# Fitting a helical minibinder to a barstar-like protein

How does a binder grip a surface where acidic and greasy side chains sit side by side? Carboxylates need charged or polar partners to replace the water they lose, while the hydrocarbon between them favors a close nonpolar cover. That is the problem posed by this largely helical site on a barstar (barnase inhibitor) domain-containing protein from Dietzia.

Target sequence: MMLDFRALVAEADAGGSVVHETGEPLPEVPADLAPAAGVRRLSGIRMADLGGLYDETSAALQFPDHFGRNLDAFDECLRDLDLPEAPGGIVILVVTDAATMLSAEPGRRAWFGEAVADANQIRAGRGTGPLVVVFSVPSGTDPVDRWWC

Starting minibinder, 73 residues: SEEHRRRVEQALRLLIKALIRLIKAIIQYRQFLAAGMTGEDADYNARRLPRRVIFSGKALIRRYRKYQKALAA

Backbone model:
Amino acid sequence: MMLDFRALVAEADAGGSVVHETGEPLPEVPADLAPAAGVRRLSGIRMADLGGLYDETSAALQFPDHFGRNLDAFDECLRDLDLPEAPGGIVILVVTDAATMLSAEPGRRAWFGEAVADANQIRAGRGTGPLVVVFSVPSGTDPVDRWWC
Amino acid sequence: SEEHRRRVEQALRLLIKALIRLIKAIIQYRQFLAAGMTGEDADYNARRLPRRVIFSGKALIRRYRKYQKALAA
Repeated sequence: MMLDFRALVAEADAGGSVVHETGEPLPEVPADLAPAAGVRRLSGIRMADLGGLYDETSAALQFPDHFGRNLDAFDECLRDLDLPEAPGGIVILVVTDAATMLSAEPGRRAWFGEAVADANQIRAGRGTGPLVVVFSVPSGTDPVDRWWC
Repeated sequence: SEEHRRRVEQALRLLIKALIRLIKAIIQYRQFLAAGMTGEDADYNARRLPRRVIFSGKALIRRYRKYQKALAA
């Protein structure tokens, strides 16, 4: 099925899945997706290890200047993540080249999905929109490289 | 109706997934305790893993309530 940002928002609003994948080119973000949701892109190639993950997420998601580059600080930033165009809204994170994300630390890959889920539990309790993650990989990517499944 | 049946089936699948996630969270925490690891990553996981069990339990309860609503509709 082709990726559709409006459909991702509708599914998140309905309490459905917040983890998705796509093999298709990413569409343009619809101008009217705000203020319900915003989209940010994260480069999986730049996030091959934890240090790269900290650098890419802090830059793309504009974490506060005092971000401590540790796992607890990262968890706090995810739960507090709020995009200026969609205050309190849904945050869609598109991970490009997702097969390479945390490839240097494969034992940490499960942690990332768990960290997003934990943040979403807290966000739901606060009444803020969930984080929605889309893993983007070329069509036909080997199942072993689709680690988020 | 067909639409009602599909909604109930989807709600049930999500409920079963939530149960499986809770079981996995409990197993993960017990395995961590048995391993006896130390250091900063171990301290982080000592805080995170029991919290994940709690969160998974809350998610299961929420999915059960959604399943009950789907049955009643």

Every structure and outcome here is a computational prediction, and no binding has been measured.

The binder starts out making most of its contacts through its second helix. Its Y44 rests among the target's L71, D72, D75 and W111, its arginines meet several acids, and its F55 lies near the target's Q121 and I122. Each mutant is made from the best design so far and compared with it. Changes always refer to the binder.

## Around the target's W111 and D118

What happens when Y44R is combined with R52Q?

Result: Predicted affinity is much lower, and the mutant has no reliable placement on the target. In the starting design, Y44 lies against the target's L71, D72, D75 and W111 and hydrogen-bonds to D75 and W111, while R52 leans on E114 and forms a salt bridge with D118. Losing either the ring or the charge at 52 could be responsible.

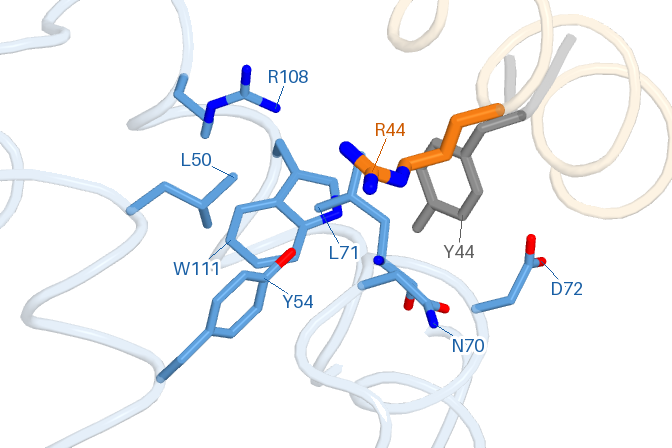
Y44R laid onto the starting pose near the target's L71, D72, R108 and W111, with the old side chain gray, the new one orange and target residues blue. Each close-up shows one of several predicted models, with close polar atoms joined by dashes; the text goes by what most predictions agree on, which may be fewer bonds.

How does the binder respond to R52V with K66N?

Result: Predicted affinity is again far lower, with no dependable pose. K66 only grazes the target's A14 and G15, so suspicion falls mainly on position 52, where a short, neutral valine cannot replace the salt bridge to D118.

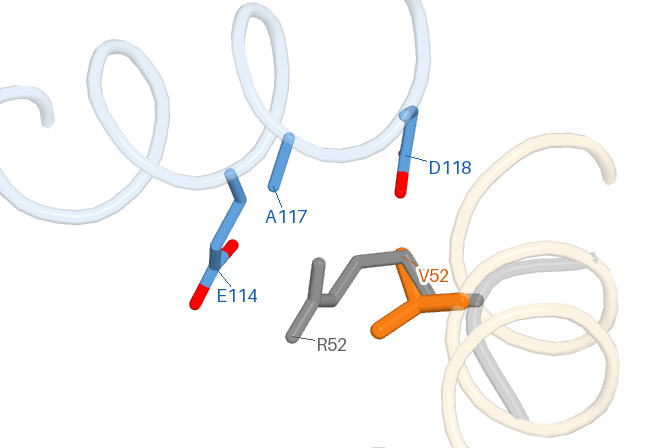
R52V laid onto the starting pose beside the target's E114, A117 and D118.

What about Y44R with R52H?

Result: This mutant also has much lower predicted affinity and an uncertain position. Histidine is shorter than arginine and mostly uncharged, probably a poor partner for the target's D118, but the simultaneous loss of Y44 prevents a separate verdict. The starting design remains the best design so far.

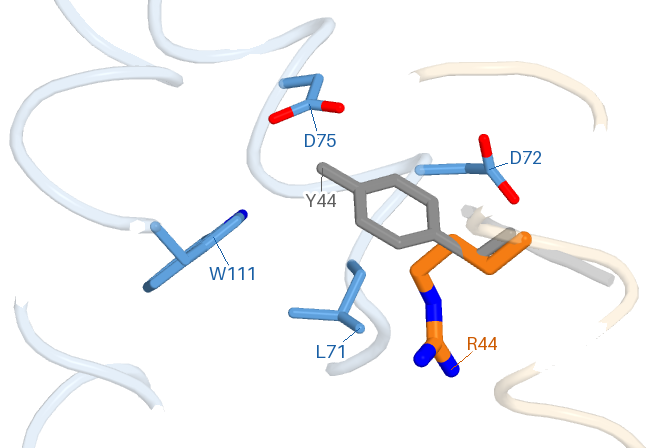
Y44R laid onto the starting pose among the target's L71, D72, D75 and W111.

## Facing the target's Q121 and I122

What do F55N and Q68L do together?

Result: Predicted affinity is much higher, and both changes are carried forward. F55 lay against the target's D118, Q121 and I122, whereas N55 only brushes Q121 and I122. Position 68 has no lasting contact before or after.

Elsewhere, the binder's Q10 gains a hydrogen bond to the target's A14 backbone, L14 settles against G15, and R52 adds a salt bridge to E114. The binder's R48 leaves W111, and R51 moves away from both its partner D75 and the positive R79. Removing the bulky ring may let the binder sit differently, though leucine's liking for helices could also contribute.

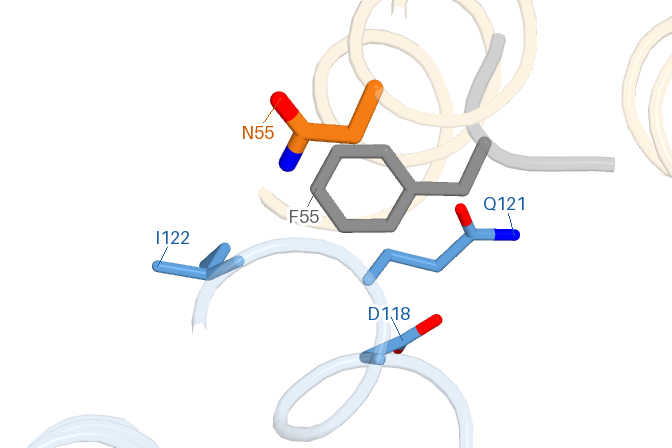
F55N beside the target's D118, Q121 and I122.

Where do Y44F and N55W lead?

Result: They leave predicted affinity far lower and the pose unresolved. Phenylalanine keeps the ring at 44 but lacks the hydroxyl for hydrogen bonding to the target's D75 and W111. Tryptophan adds considerable bulk near Q121 and I122, so either change could be at fault.

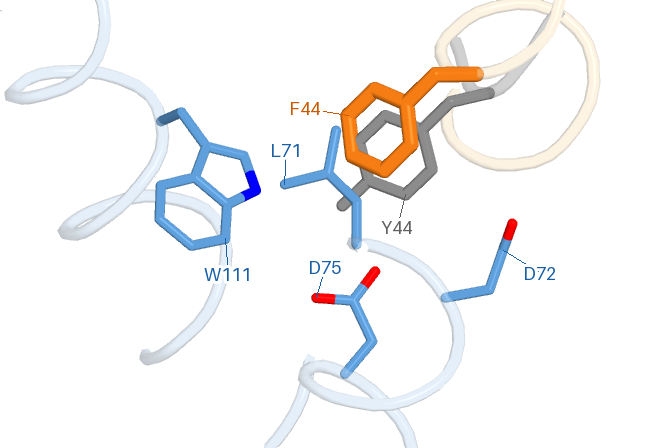
Y44F laid onto the earlier design's pose among the target's L71, D72, D75 and W111.

How does Q31R fare alongside N55E?

Result: Predicted affinity is higher, making this the best design so far, and later mutants inherit both changes. E55 rests against the target's I122, which asparagine only skimmed, perhaps thanks to its extra methylene. Position 31, on the first helix, stays clear of the target as either residue. The gain comes even though the binder's R51 returns to the vicinity of the target's R79, and neither change can be credited alone.

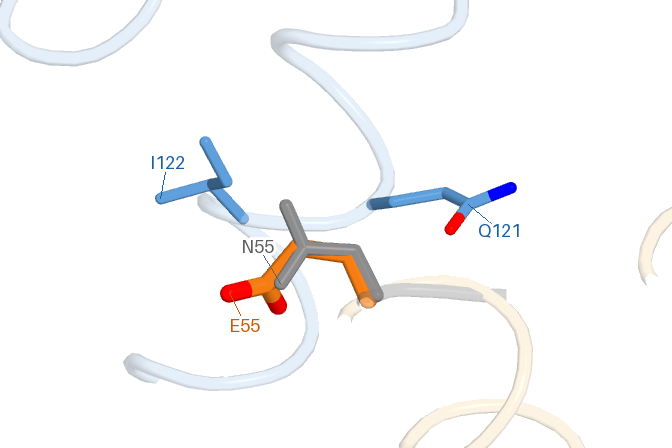
N55E next to the target's Q121 and I122.

## Along the target's charged patches

What is the effect of Q10R with R47I?

Result: Predicted affinity is about the same, and the changes are not kept. Position 10 lightly touches the target's A14 as glutamine or arginine. I47 gives up the salt bridge to D72, which suggests that this bridge is dispensable, unless the new arginine compensates for it.

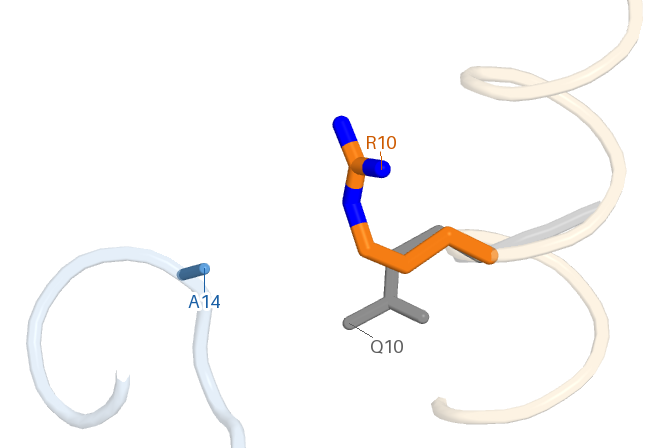
Q10R beside the target's A14.

What follows from R48Q and E55P?

Result: Much lower predicted affinity follows, with no trustworthy model of the complex. Neutral glutamine cannot reproduce the salt bridges from R48 to the target's E114 and D118. Proline replaces the glutamate lying against I122 and, lacking a backbone NH, may also distort the binder's second helix.

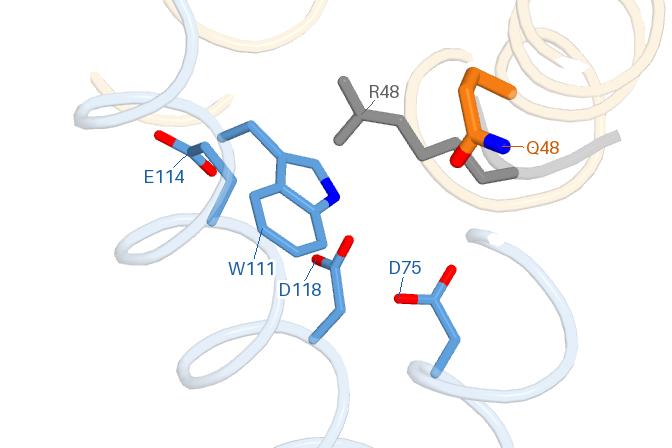
R48Q with the target's D75, W111, E114 and D118.

How do Y44W and R51Y affect the design?

Result: The mutant's predicted affinity is far lower, and its placement is in doubt. R51Y removes a positive charge near the target's R79, which might seem helpful, but introduces a large ring. Tryptophan at 44 is bigger than tyrosine and carries its hydrogen-bond donor elsewhere, so it may fit poorly between D75 and W111.

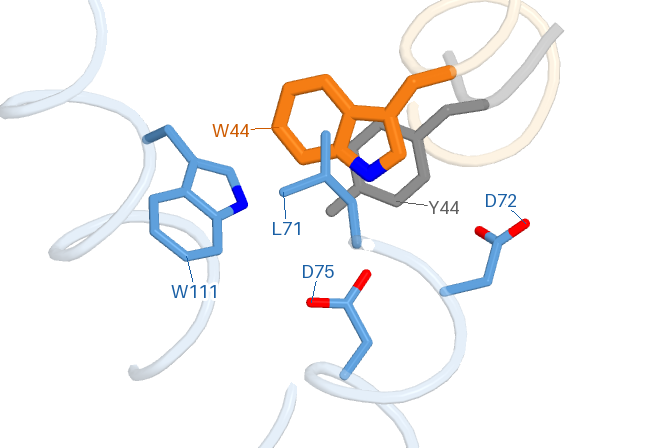
Y44W laid onto the earlier design's pose among the target's L71, D72, D75 and W111.

What comes of R51K paired with E55Q?

Result: Predicted affinity is lower. K51 avoids the target's R79 and finds no other partner, while Q55 lies against I122 as glutamate did. These contacts do not explain the loss. One possibility is that the negative charge at 55 matters, for instance by pairing with the binder's own arginines along the helix.

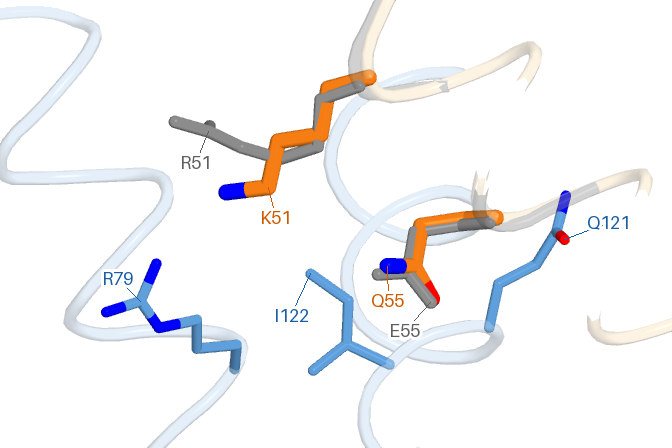
E55Q and R51K with the target's R79, Q121 and I122.

## The edges of the interface

What happens with R47Q and R62H?

Result: For this pair, predicted affinity is much lower. Q47 loses the salt bridge to the target's D72. R62 had hydrogen-bonded to the backbone of Q121 and stretched over A124 and G125, but H62 holds none of these, and the binder's E55 also slips off I122. Since R47I was tolerated, position 62 is the likelier cause.

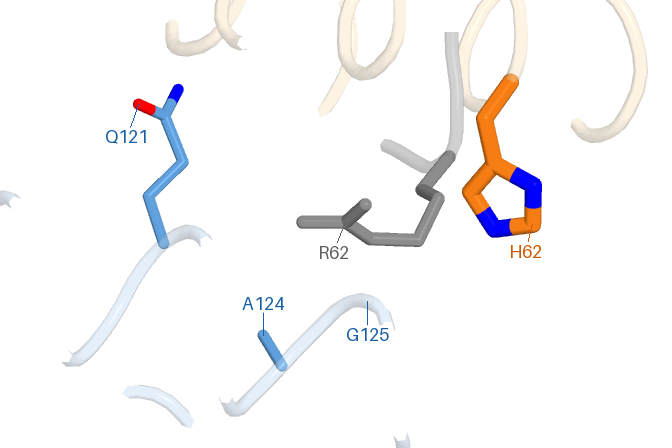
R62H near the target's Q121, A124 and G125.

How does the design take D41L with R62V?

Result: Predicted affinity ends up far lower. D41 formed a salt bridge with the target's R108, whereas leucine makes only glancing contact with R108 and L71. At the other end of the site, valine lacks the reach and the side-chain donors that R62 offered to the Q121 backbone. Both losses may count.

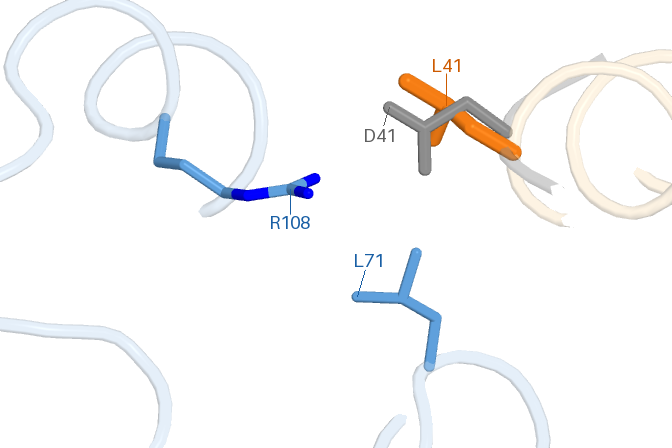
D41L beside the target's L71 and R108.

What do L14S and R47N bring?

Result: They bring much lower predicted affinity. S14 loses leucine's contact with the target's G15, and N47 merely grazes D72 in place of a salt bridge. Serine and asparagine are also weaker helix formers than the residues they replace, so the binder's own structure may suffer.

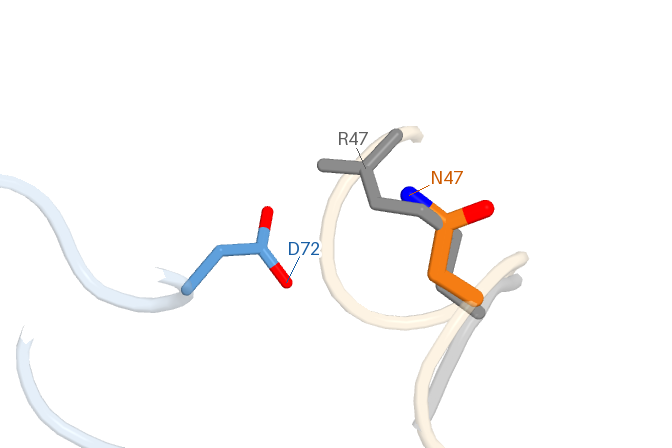
R47N next to the target's D72.

## Position 55 and the middle of the site

What is the outcome of R31E with E55D?

Result: Predicted affinity is lower. Aspartate keeps the charge at 55 but is shorter, and only skims the target's Q121 and I122, suggesting that reach matters. Position 31 still has no regular partner, although reversing its charge could weaken long-range attraction to this acidic target.

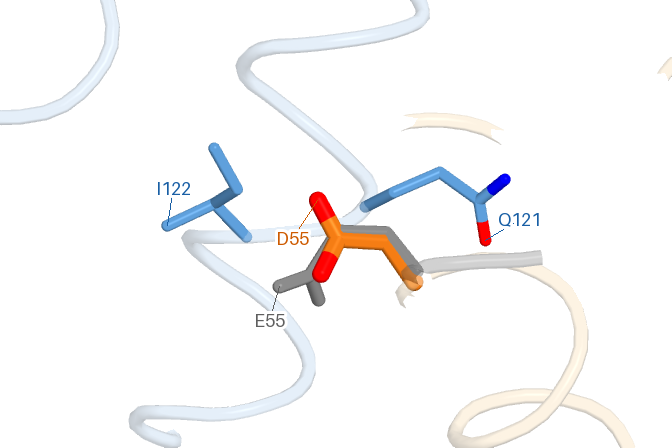
E55D beside the target's Q121 and I122.

How do Q10H and E55L compare?

Result: The pair gives lower predicted affinity. H10 hydrogen-bonds to the target's A14 backbone, and L55 lies against Q121 as well as I122. Nearby, the binder's R48 settles onto W111 and R52 onto D118, but the R48–D118 and R52–E114 salt bridges disappear, as does a hydrogen bond from the binder's S56 to Q121. The added packing apparently does not repay those polar losses.

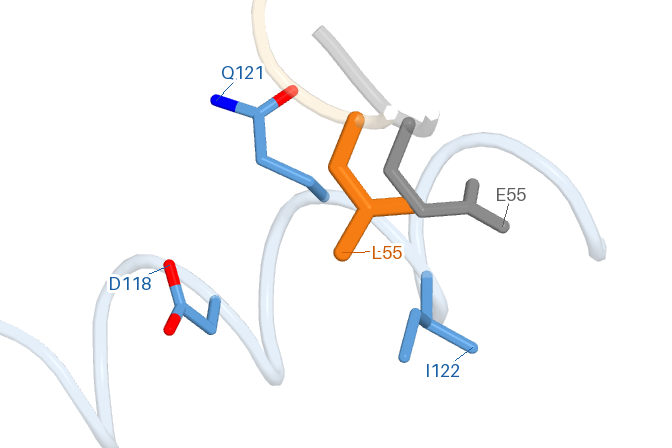
E55L with the target's D118, Q121 and I122.

What about R47K together with E55V?

Result: Predicted affinity is much lower. Yet K47 keeps the salt bridge to the target's D72, V55 contacts Q121 and I122, and the binder's R21 now meets Q121. The contacts leave this drop unexplained, though valine both removes a charge and suits a helix poorly.

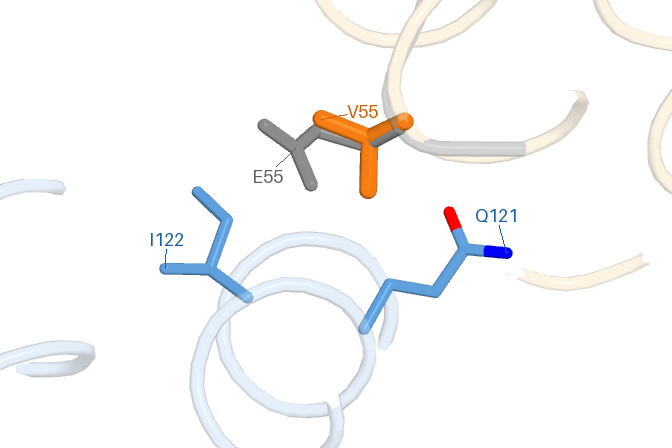
E55V next to the target's Q121 and I122.

How does R48K behave with E55M?

Result: Here predicted affinity is lower. K48 bridges to the target's D75 and D118, giving up arginine's link to E114, and both it and the binder's R52 lean on D118. M55 only brushes Q121 and I122, and the binder's R51 moves away from R79. Lysine thus still finds acidic partners, but the shifted pairing or the loss of E55 may be costly.

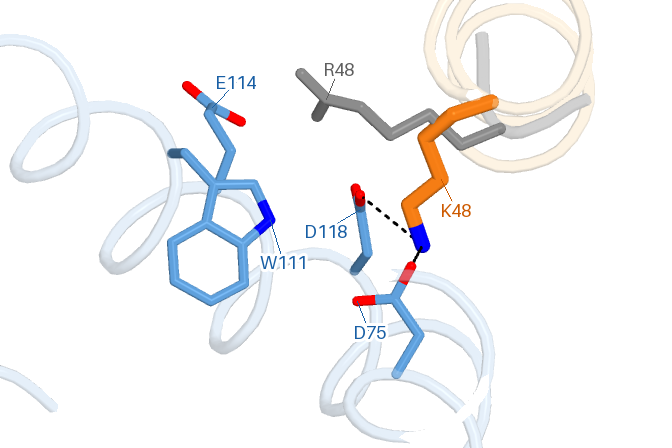
R48K among the target's D75, W111, E114 and D118.

What do Y44V and R62S do?

Result: Predicted affinity is far lower, and no convincing pose emerges. Valine removes the ring and hydroxyl that engaged the target's D75 and W111, while serine is probably too short to span Q121, A124 and G125. The changes strip contacts from widely separated parts of the site.

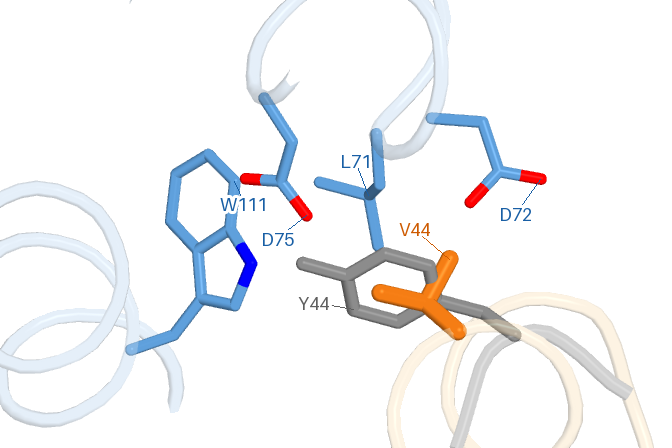
Y44V among the target's L71, D72, D75 and W111.

## What this target wants from a binder

The best design overall carries Q31R, F55E and Q68L. Its interface is confidently modelled, and its predicted affinity is much higher than that of the start.

Final sequence: SEEHRRRVEQALRLLIKALIRLIKAIIQYRRFLAAGMTGEDADYNARRLPRRVIESGKALIRRYRKYLKALAA

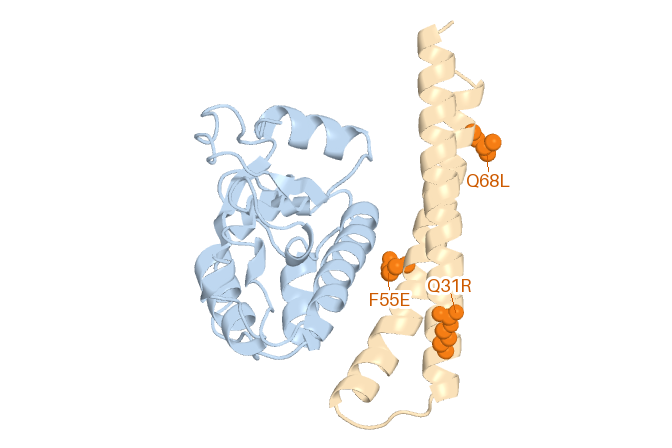
The whole final complex, with the target pale blue, the binder pale orange and side chains that differ from the start as orange spheres.

Because the changes come in pairs, each position's role is an inference. The predictions favor tyrosine at binder position 44, combining a ring against the target's L71 and W111 with hydrogen bonds to D75 and W111. They favor arginines at 48 and 52 for the target's E114 and D118, and at 62 for the Q121 backbone, A124 and G125. Every mutant that replaces Y44 or R52 loses a reliable pose, and every one that replaces R62 fares far worse.

At binder position 55 they favor glutamate, long enough to reach the target's I122 while staying polar. The binder's D41 against R108, L14 against G15, and Q28 and S56 hydrogen-bonding to E114 and Q121 complete the favored arrangement, while the R47–D72 bridge looks more negotiable.

The predictions argue against shortening or neutralizing the arginines at 48, 52 and 62, and against bulky, greasy or helix-breaking residues at 55. They also give no support to replacing R51 merely because it sits near the target's R79.